The antibody in this design run covers a sheet of beta strands and the loops along its edges on an ATP-binding protein from Helcococcus. On this surface, aromatic and methionine side chains lie beside a mixed spread of glutamates, lysines and an arginine. All the structures and outcomes described here come from computation, and none has been measured in a lab.

Target sequence: MYKGGQMEYFFYKEFCGGIKNINKLVDKILKDVTPILNEDLLFDIRLILNELLINCHEHGNKYDEKKCIELEFMINDKTIYFSVRDEGKGITDRKTYENSECKCHGRGLILVESLVDDIKFEKNKVKCFIKL

Starting antibody Fv: VH: DVQLQESGPSLVKPSQTLSLTCSVTGDSIDSGYWSWIRKFPGNRLEYMGYVYVFGYTIYNPSLKSRISITRDTSKNQYYLDLNSVTTEDTATYYCANNNQHYWGQGTLVTVSA VL: DIVLTQSPATLSVTPGNSVSLSCRASQSVFGSSHWYQQKSHESPRLLIKAVSSRLSGIPSRFSGSGSGTDFTLSINSVETEDFGMYFCQQFHNNFWTFGGGTKLEIK

Structure prediction before any mutation:
């Protein structure tokens, strides 16, 4: 039995092909959710999606465009949820995650952690939550 | 390594509810898509529906009045209830993780008086 | 709703020959197109994900291609272990749909 709020948006995609397909995907999602979210959230979501997906391509898949990325993105009345999975080894410790010193370039998952309320790492999957 | 295993009765009488359990190891069911799929005699596959994050469900419209998919994340199990079965519901039932391509071994459920 | 039409329904082939299996979607889809193999008394096995990405352990004689409404699974030099059912699957409008299947059998 389902309880709680109604799902307002859901997007799922498994895709290959590297950066060009990432850009197209992010643009599509932002267009879809523009009527649902305010401008500050739209800006944050663009940054989060770009960093998560680029991290999958560059660090998880090692620039191999034959490897794929899986994206889940969901909005309900209480939460925005993101999940990305690559075909890499995954994050093996928190120190690798926390080594970025530069916050102005959107590098690494440190930027994502600063923009979300919770981030979880499960092997080659990263899950993020924003409370609304 | 994700593993899925179906369990439940192999024989159900018409008009009763078919209830199955999928036990999952190697991944958490609190995210992703956790599905029930069935294969009819004659080799046709039917996607029945799935449960995903926060317990949201999407059901095959042909089944929506009869199907319920639920989960228990503390046991890492999810469940199928199919009400008011007929002999046309005789099939092999699979649980599956669609986004990571893992399937259970399947369980044949026969609906017969 | 999306309908996936697989053709042919049955394909008889002599081992060593090559075949192509067709999956046509009733509407254009983007990217989430999969191919499964199911042999007798086994669970389906994913061969190709995301149109053309072969899973680890799948022989290189299998390849996928396609876009829009038309998708193809190709098997070069069919081997005896390849006989069985083949299903396409696509994600559209928050739902997964299977095609009707193609039976690959020995000629």
């Amino acid at each position: 039995m389902y309880k709680g709020g109604q799902m307002e948006y859901f997007f799922y995609k498994e895709f290959c092909g590297g950066i060009k397909n990432i850009n197209k995907l992010v643009d599509k999602i932002l267009k879809d959710v523009t009527p649902i979210l305010n401008e500050d959230l739209l800006f944050d979501i663009r940054l989060i999606l770009n960093e998560l997906l680029i991290n999958c391509h560059e660090h998880g898949n090692k620039y191999d465009e034959k490897k794929c990325i899986e994206l889940e993105f969901m909005i309900n009345d209480k939460t925005i949820y993101f999940s990305v999975r690559d075909e890499g080894k995954g994050i093996t410790d928190r120190k690798t995650y926390e080594n970025s010193e530069c916050k102005c370039h959107g590098r690494g998952l440190i930027l994502v952690e600063s923009l979300v309320d919770d981030i979880k790492f499960e092997k080659n999957k990263v899950k993020c939550f924003i409370k609304l | 390594d994700v593993q899925l295993q179906e369990s439940g009765p192999s024989l159900v009488k018409p008009s009763q509810t078919l209830s199955l359990t999928c036990s999952v190891t190697g991944d958490s069911i609190d995210s992703g898509y956790w599905s029930w799929i069935r294969k009819f005699p004659g080799n046709r596959l039917e996607y029945m529906g799935y449960v995903y994050v926060f317990g949201y469900t999407i059901y095959n419209p042909s089944l929506k009045s009869r199907i319920s998919i639920t989960r228990d994340t503390s046991k890492n199990q999810y469940y199928l209830d199919l009400n008011s079965v007929t002999t046309e519901d005789t099939a092999t039932y699979y649980c599956a993780n669609n986004n990571q391509h893992y399937w259970g071994q399947g369980t044949l459920v026969t609906v017969s008086a | 709703d999306i309908v996936l039409t697989q053709s042919p329904a049955t394909l008889s082939v002599t081992p060593g020959n090559s075949v192509s299996l067709s999956c046509r979607a009733s509407q254009s889809v983007f990217g989430s197109s999969h191919w499964y193999q199911q042999k007798s008394h086994e669970s389906p096995r994913l061969l190709i994900k995301a149109v053309s990405s072969r899973l680890s352990g799948i022989p290189s004689r299998f390849s996928g291609s396609g876009s829009g409404t038309d998708f193809t699974l190709s098997i070069n030099s069919v081997e005896t272990e390849d006989f069985g059912m083949y299903f396409c699957q696509q994600f559209h409008n928050n739902f997964w749909t299977f095609g009707g299947g193609t039976k690959l059998e020995i000629k």

Antibody residues are marked HC (heavy chain) or LC (light chain), and unmarked residues belong to the target. Numbering is sequential along each chain and follows no antibody scheme.

At the start, HC Tyr33, HC Tyr52, LC Phe91 and LC Trp96 gather around the target's Phe10 and Tyr12. HC Phe54 and HC Tyr56 cover Met74, while LC Lys49 forms salt bridges with Glu14 and Glu87. Each trial is compared with the baseline, meaning the best design so far.

## Trial 1: LC S53I

LC S53I, in CDR-L2, underperforms the starting design in silico. The serine only grazes Cys16, Lys66, Cys68 and Glu87. Isoleucine packs against Lys66, and the backbone of HC Gly32 picks up a hydrogen bond to Glu72. These gains do not explain the decline, though a branched hydrocarbon may be a poor match for such a polar edge. The baseline stays as it is.

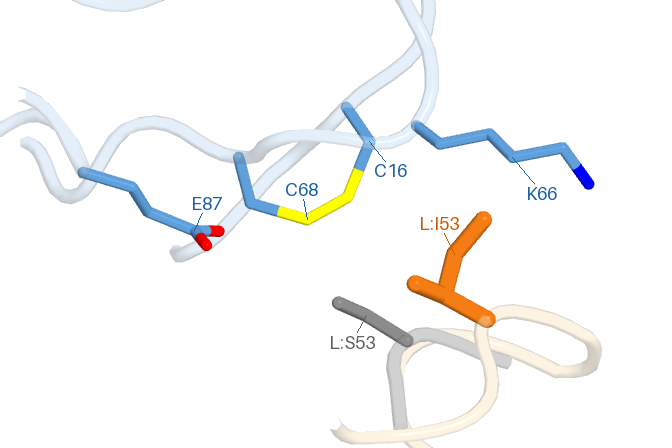
LC S53I beside Cys16, Lys66, Cys68 and Glu87, with the old side chain in gray, the new one in orange and target residues in blue. In every panel, a dashed line is a polar contact in that particular model; the discussion ignores those that don't recur across predictions.

## Trial 2: HC N99G

With HC N99G, in CDR-H3, the design outperforms the baseline in silico. The asparagine packs on Tyr12 and hydrogen bonds to Glu70, whereas glycine hardly reaches either. Nearby, HC His101 gains a hydrogen bond to Glu14. Glycine takes up little room and allows unusual backbone angles, so it may let the loop settle in a way that is worth more than the lost contacts. The substitution joins the baseline.

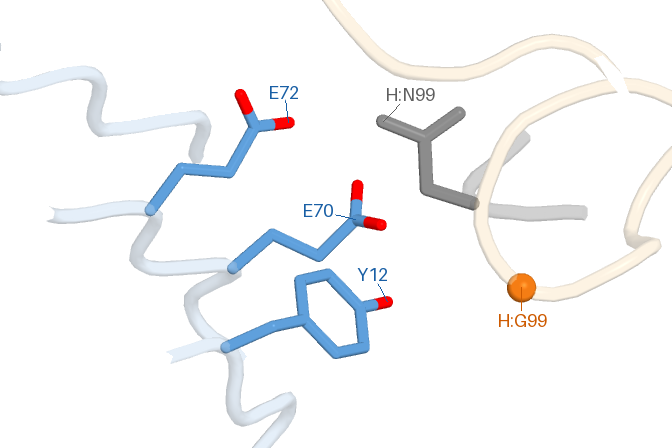
HC N99G with the target's Tyr12, Glu70 and Glu72.

## Trial 3: LC S53I

Tried on the updated baseline, LC S53I underperforms by a wide margin in silico. Here the serine hydrogen bonds to the backbone of Lys66. Isoleucine has no hydroxyl to do that and leans on Cys16 instead. LC Ser32 gains a hydrogen bond to Lys13, but LC Trp96 loses its packing on Tyr12 and HC Tyr56 its bond to the Gly4 backbone. The extra bulk may disturb the fit well beyond this loop, and the serine stays.

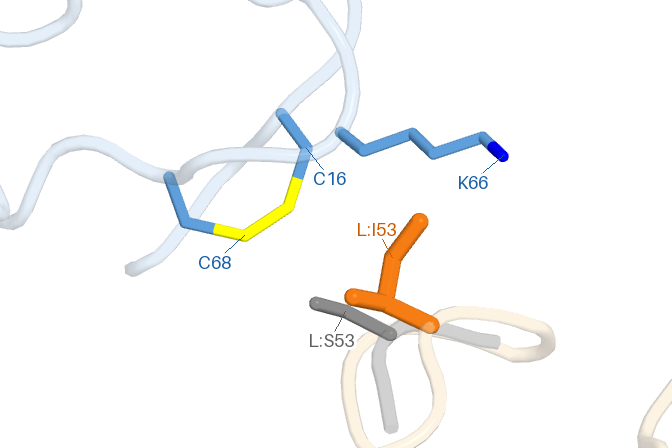
LC S53I with the target's Cys16, Lys66 and Cys68.

## Trial 4: HC S31Q + V53M + Y56Q

The combination HC S31Q + V53M + Y56Q underperforms in silico and is set aside. In CDR-H1, HC Gln31 hydrogen bonds to Lys127, where the serine bonded to Lys125. In CDR-H2, HC Met53 keeps the valine's contact with Tyr81 and extends to Phe129, which HC Phe54 lets go.

The biggest change is at HC position 56. Tyrosine lies along the target's N-terminal loop and Met74, hydrogen bonding to Asn76 and the backbone of Gly4 and Gly5. Glutamine retains only the packing on Met7. Losing the ring and its hydroxyl is a plausible cause, although the substitutions are not tested separately.

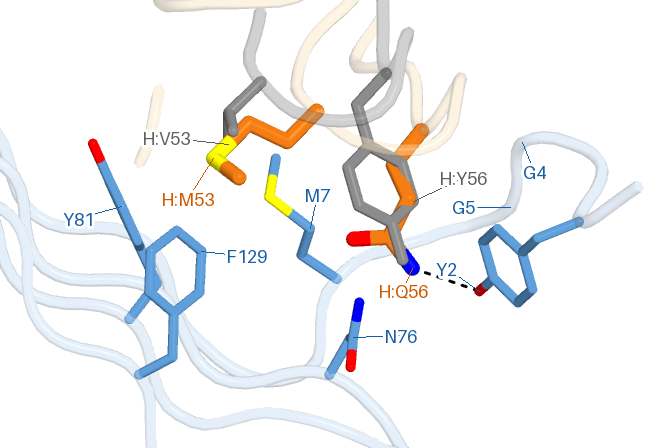
HC Y56Q and V53M with the target's Tyr2, Gly4, Gly5, Met7, Asn76, Tyr81 and Phe129.

## Trial 5: LC F30D

LC F30D, in CDR-L1, outperforms the baseline in silico. Phenylalanine packs on Phe11, Lys13 and Lys28. Aspartate gives up that packing but preserves the hydrogen bond from its own backbone to Lys13. Across the interface, HC Tyr56 loses its bonds to the Gly4 and Gly5 backbone.

With contacts only being lost, charge is the likelier explanation: a carboxylate should suit a spot bordered by lysines better than an exposed ring does. The aspartate is carried forward.

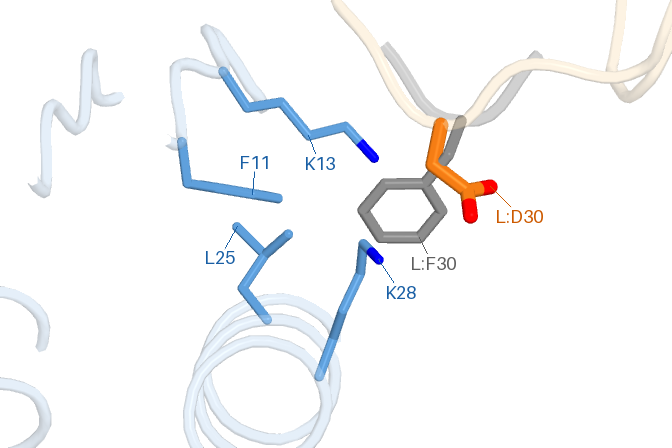
LC F30D with the target's Phe11, Lys13, Leu25 and Lys28.

## Trial 6: HC G32D + Q100R + LC N94L

Together, HC G32D + Q100R + LC N94L outperform the baseline in silico, and all three are kept. In CDR-H1, HC Gly32 scarcely meets the target, while aspartate forms salt bridges with Arg85 and Lys125, despite sitting close to Glu70 and Glu72. In CDR-H3, HC Gln100 has no lasting contact, and arginine packs on Arg85, although it shares a positive charge with that residue and nearby Lys123. In CDR-L3, LC Leu94 rests on Phe10 as the asparagine did, now with a nonpolar side chain.

Around them, HC Tyr33 gains packing on Phe10 and a hydrogen bond to Glu72, and HC Ser31 switches its hydrogen bond from Lys125 to Lys127. The salt bridges are an appealing explanation, but the credit belongs to the set.

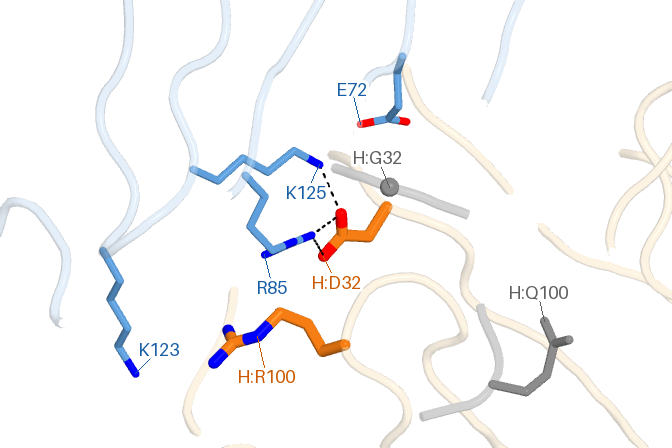
HC G32D and Q100R with the target's Glu72, Arg85, Lys123 and Lys125.

## Trial 7: LC S53I

On this baseline, LC S53I underperforms heavily in silico and is dropped. Once more, a hydrogen bond to the Lys66 backbone is traded for packing on Cys16. HC Tyr33 also loses Glu72, and HC Ser31 swings back from Lys127 to Lys125. Isoleucine has now fallen short on three backgrounds, including one where serine made no hydrogen bond, so small size or polarity probably matters in addition to the bond itself.

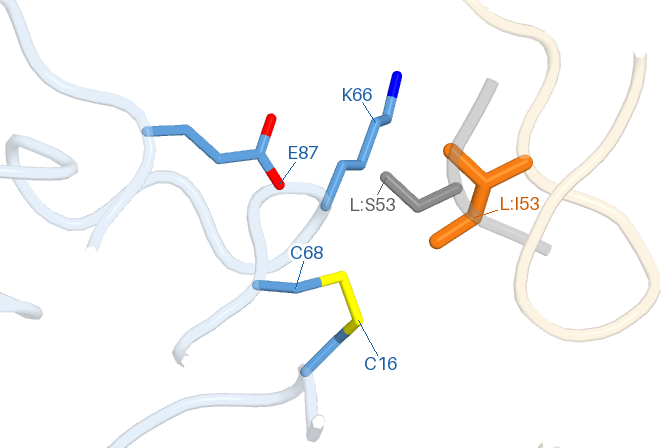
LC S53I with the target's Cys16, Lys66, Cys68 and Glu87.

## Trial 8: HC D32E + LC G31E + S32L

For HC D32E + LC G31E + S32L, the result is a design that greatly underperforms in silico. HC Glu32 keeps both salt bridges and is no longer close to Glu70 and Glu72. In CDR-L1, the original glycine and serine just brush Lys13 and Glu14. LC Glu31 still only brushes Lys13, while LC Leu32 packs on Tyr12 and Lys13.

Those changes look harmless, yet the hydrogen bonds from HC Ser31 to Lys127 and HC Tyr33 to Glu72 disappear. Every substitution adds bulk, so crowding is possible, but the contacts single out no culprit. None is kept.

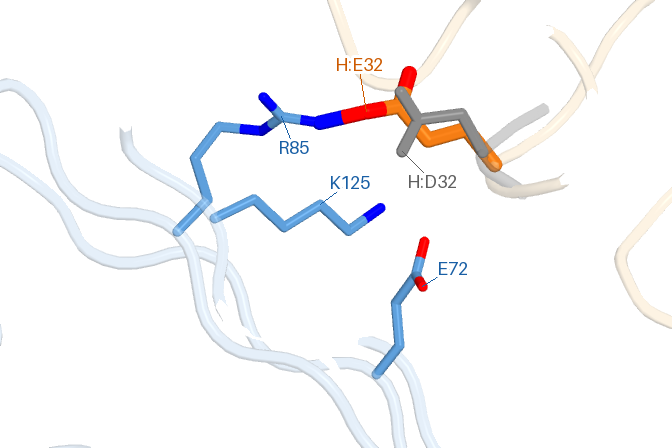
HC D32E with the target's Glu72, Arg85 and Lys125.

## Trial 9: LC V29I

LC V29I performs on a par with the baseline in silico. Neither side chain at this CDR-L1 position holds a contact with the target, so an extra methylene presumably has little to affect. Valine remains.

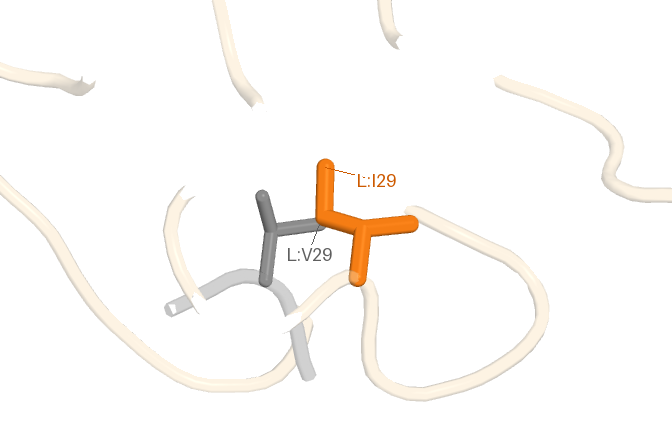
LC V29I, with no target residue near enough to be drawn.

## Trial 10: HC G99N

Restoring the original residue with HC G99N yields a design that underperforms sharply in silico. Glycine only skims Glu70 and Arg85, whereas asparagine packs on Glu70 and hydrogen bonds to it again. Meanwhile HC Tyr33 loses its bond to Glu72, and HC Ser31 its bond to Lys127. Having been tested in both directions, this position appears to benefit more from space or flexibility than from a direct bond. Glycine stays.

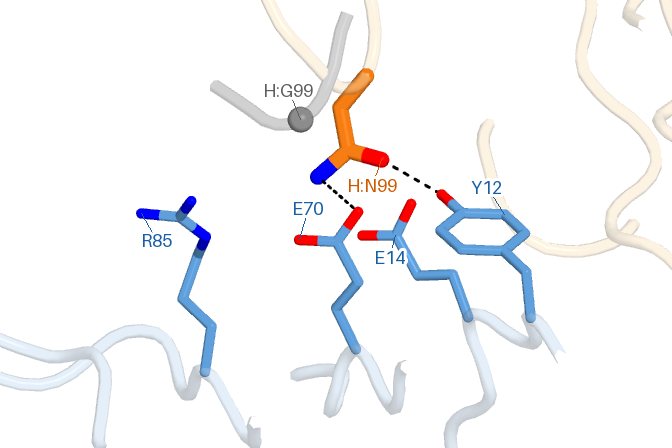
HC G99N with the target's Tyr12, Glu14, Glu70 and Arg85.

## Trial 11: HC Y52W + V53F + G55S

Changing CDR-H2 with HC Y52W + V53F + G55S underperforms the baseline in silico. HC Trp52 keeps the tyrosine's packing on Met7, Phe10 and Glu72, still hydrogen bonds to Glu72, and reaches Met74 and Tyr81. HC Phe53 adds Phe129 to the valine's contact with Tyr81. HC Ser55, like the glycine, makes only glancing contact at the target's N-terminus.

HC Phe54 loses Thr79, but the contacts otherwise offer little explanation. Larger rings may crowd the loop, or the turn may need its glycine. The baseline is unchanged.

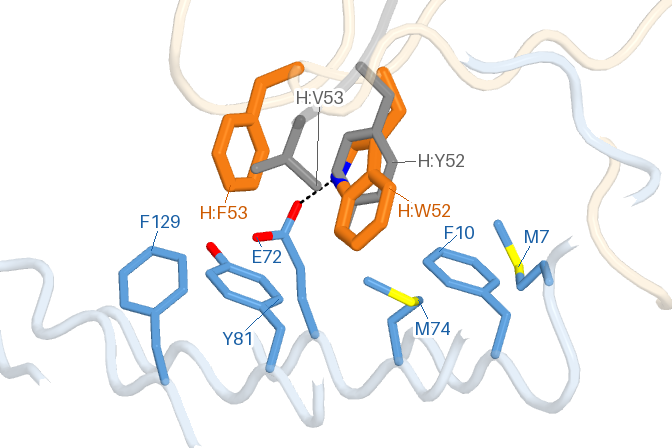
HC Y52W and V53F with the target's Met7, Phe10, Glu72, Met74, Tyr81 and Phe129.

## Trial 12: HC Y52S + R100K + LC G31D

In silico, HC Y52S + R100K + LC G31D underperforms by a long way and is discarded. HC Ser52 barely reaches Glu72, giving up the tyrosine's hydrogen bond and its packing on Met7 and Phe10. HC Lys100 loses the arginine's packing on Arg85 while staying near Lys123, and LC Asp31 hardly engages Lys13.

The antibody shifts on the target, with HC Phe54 moving onto Glu72 and HC Tyr33 onto Glu70. That could reflect neighbors filling the space left by the ring, though this trial cannot separate the substitutions.

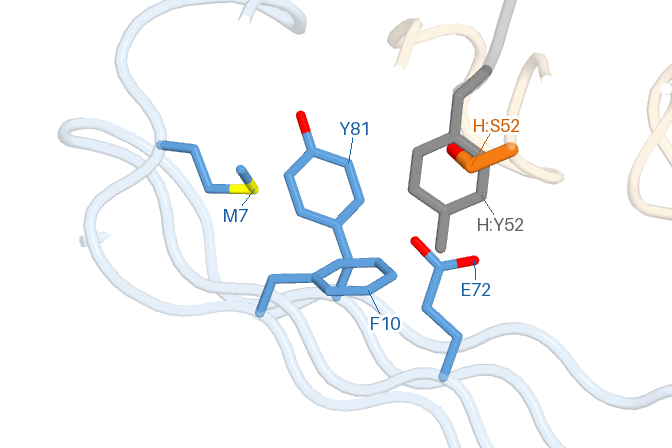
HC Y52S with the target's Met7, Phe10, Glu72 and Tyr81.

## Trial 13: HC S31Q + D32K + F54L

HC S31Q + D32K + F54L strongly underperforms in silico. The variant cannot be placed reliably on the target, so only the old contacts can guide us. HC Ser31 bonds to Lys127, HC Asp32 pairs with Arg85 and Lys125, and HC Phe54 nestles among Tyr2, Met74, Thr79, Tyr81 and Phe129. Lysine would put a positive charge where two basic residues had an acidic partner, and leucine would offer less surface to the aromatic patch. Either could contribute, as could the glutamine, and the baseline stands.

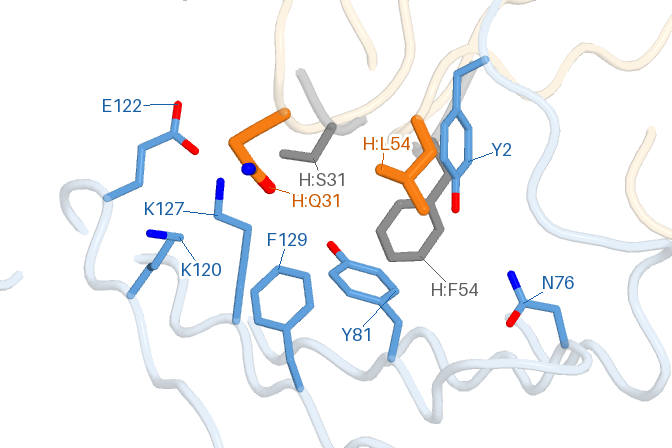
HC F54L and S31Q, laid onto the baseline's pose, with the target's Tyr2, Asn76, Tyr81, Lys120, Glu122, Lys127 and Phe129.

## Trial 14: HC Y52S

On its own, HC Y52S underperforms markedly in silico and is not adopted. The prediction settles on no dependable arrangement of the complex. Tyrosine spans Met7, Phe10 and Glu72, combining nonpolar packing with a hydrogen bond, and serine is probably too short for either job. This substitution alone could therefore account for the decline in trial 12.

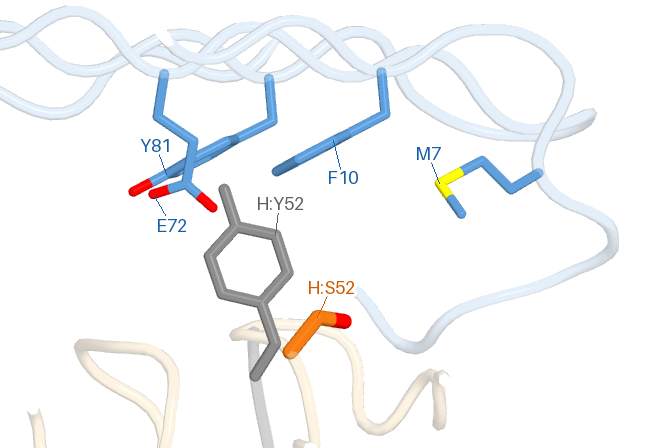
HC Y52S with the target's Met7, Phe10, Glu72 and Tyr81.

## The resulting design

The best design is the baseline reached in trial 6, carrying HC G32D + N99G + Q100R + LC F30D + N94L. It far outperforms the starting antibody in silico, and its interface is predicted with confidence.

Final antibody Fv: VH: DVQLQESGPSLVKPSQTLSLTCSVTGDSIDSDYWSWIRKFPGNRLEYMGYVYVFGYTIYNPSLKSRISITRDTSKNQYYLDLNSVTTEDTATYYCANNGRHYWGQGTLVTVSA VL: DIVLTQSPATLSVTPGNSVSLSCRASQSVDGSSHWYQQKSHESPRLLIKAVSSRLSGIPSRFSGSGSGTDFTLSINSVETEDFGMYFCQQFHNLFWTFGGGTKLEIK

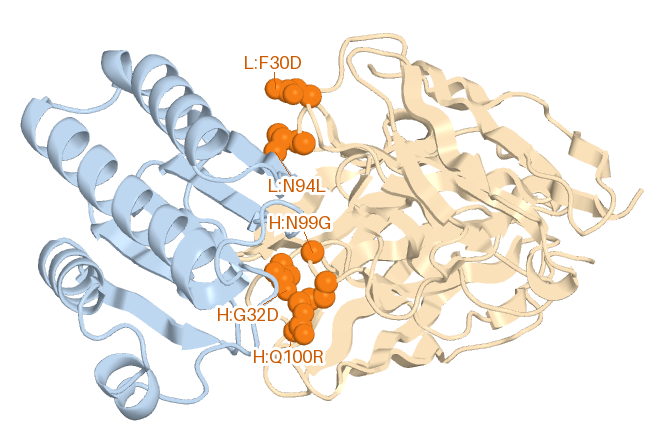
The final complex, with the target in pale blue, the antibody in pale orange and side chains that differ from the start as orange spheres.

## What this target wants

The predictions favor an aromatic core. HC Tyr33, LC Phe91 and LC Trp96, joined by LC Leu94, cover the Phe10 and Tyr12 patch. HC Tyr52 has the clearest support, with a ring that packs on Met7 and Phe10 and a hydroxyl placed for Glu72. HC Phe54 and HC Tyr56 cover the region around Met74, though their replacements were tested only in combinations.

Around that core, they favor matched charges and small polar side chains. LC Asp30 forms a salt bridge with Lys13 in the final model, HC Asp32 pairs with Arg85 and Lys125, and LC Lys49 with Glu14 and Glu87. Serine suits LC position 53 beside the Lys66 backbone, and glycine suits HC position 99.

The changes to avoid, according to these predictions, are serine at HC 52, isoleucine at LC 53 and asparagine at HC 99. Combinations that reverse the charge at HC 32 or add bulk to CDR-H2 or CDR-L1 also fare poorly. Added contacts alone are an unreliable guide on this surface, where two of the improvements come from making a side chain smaller.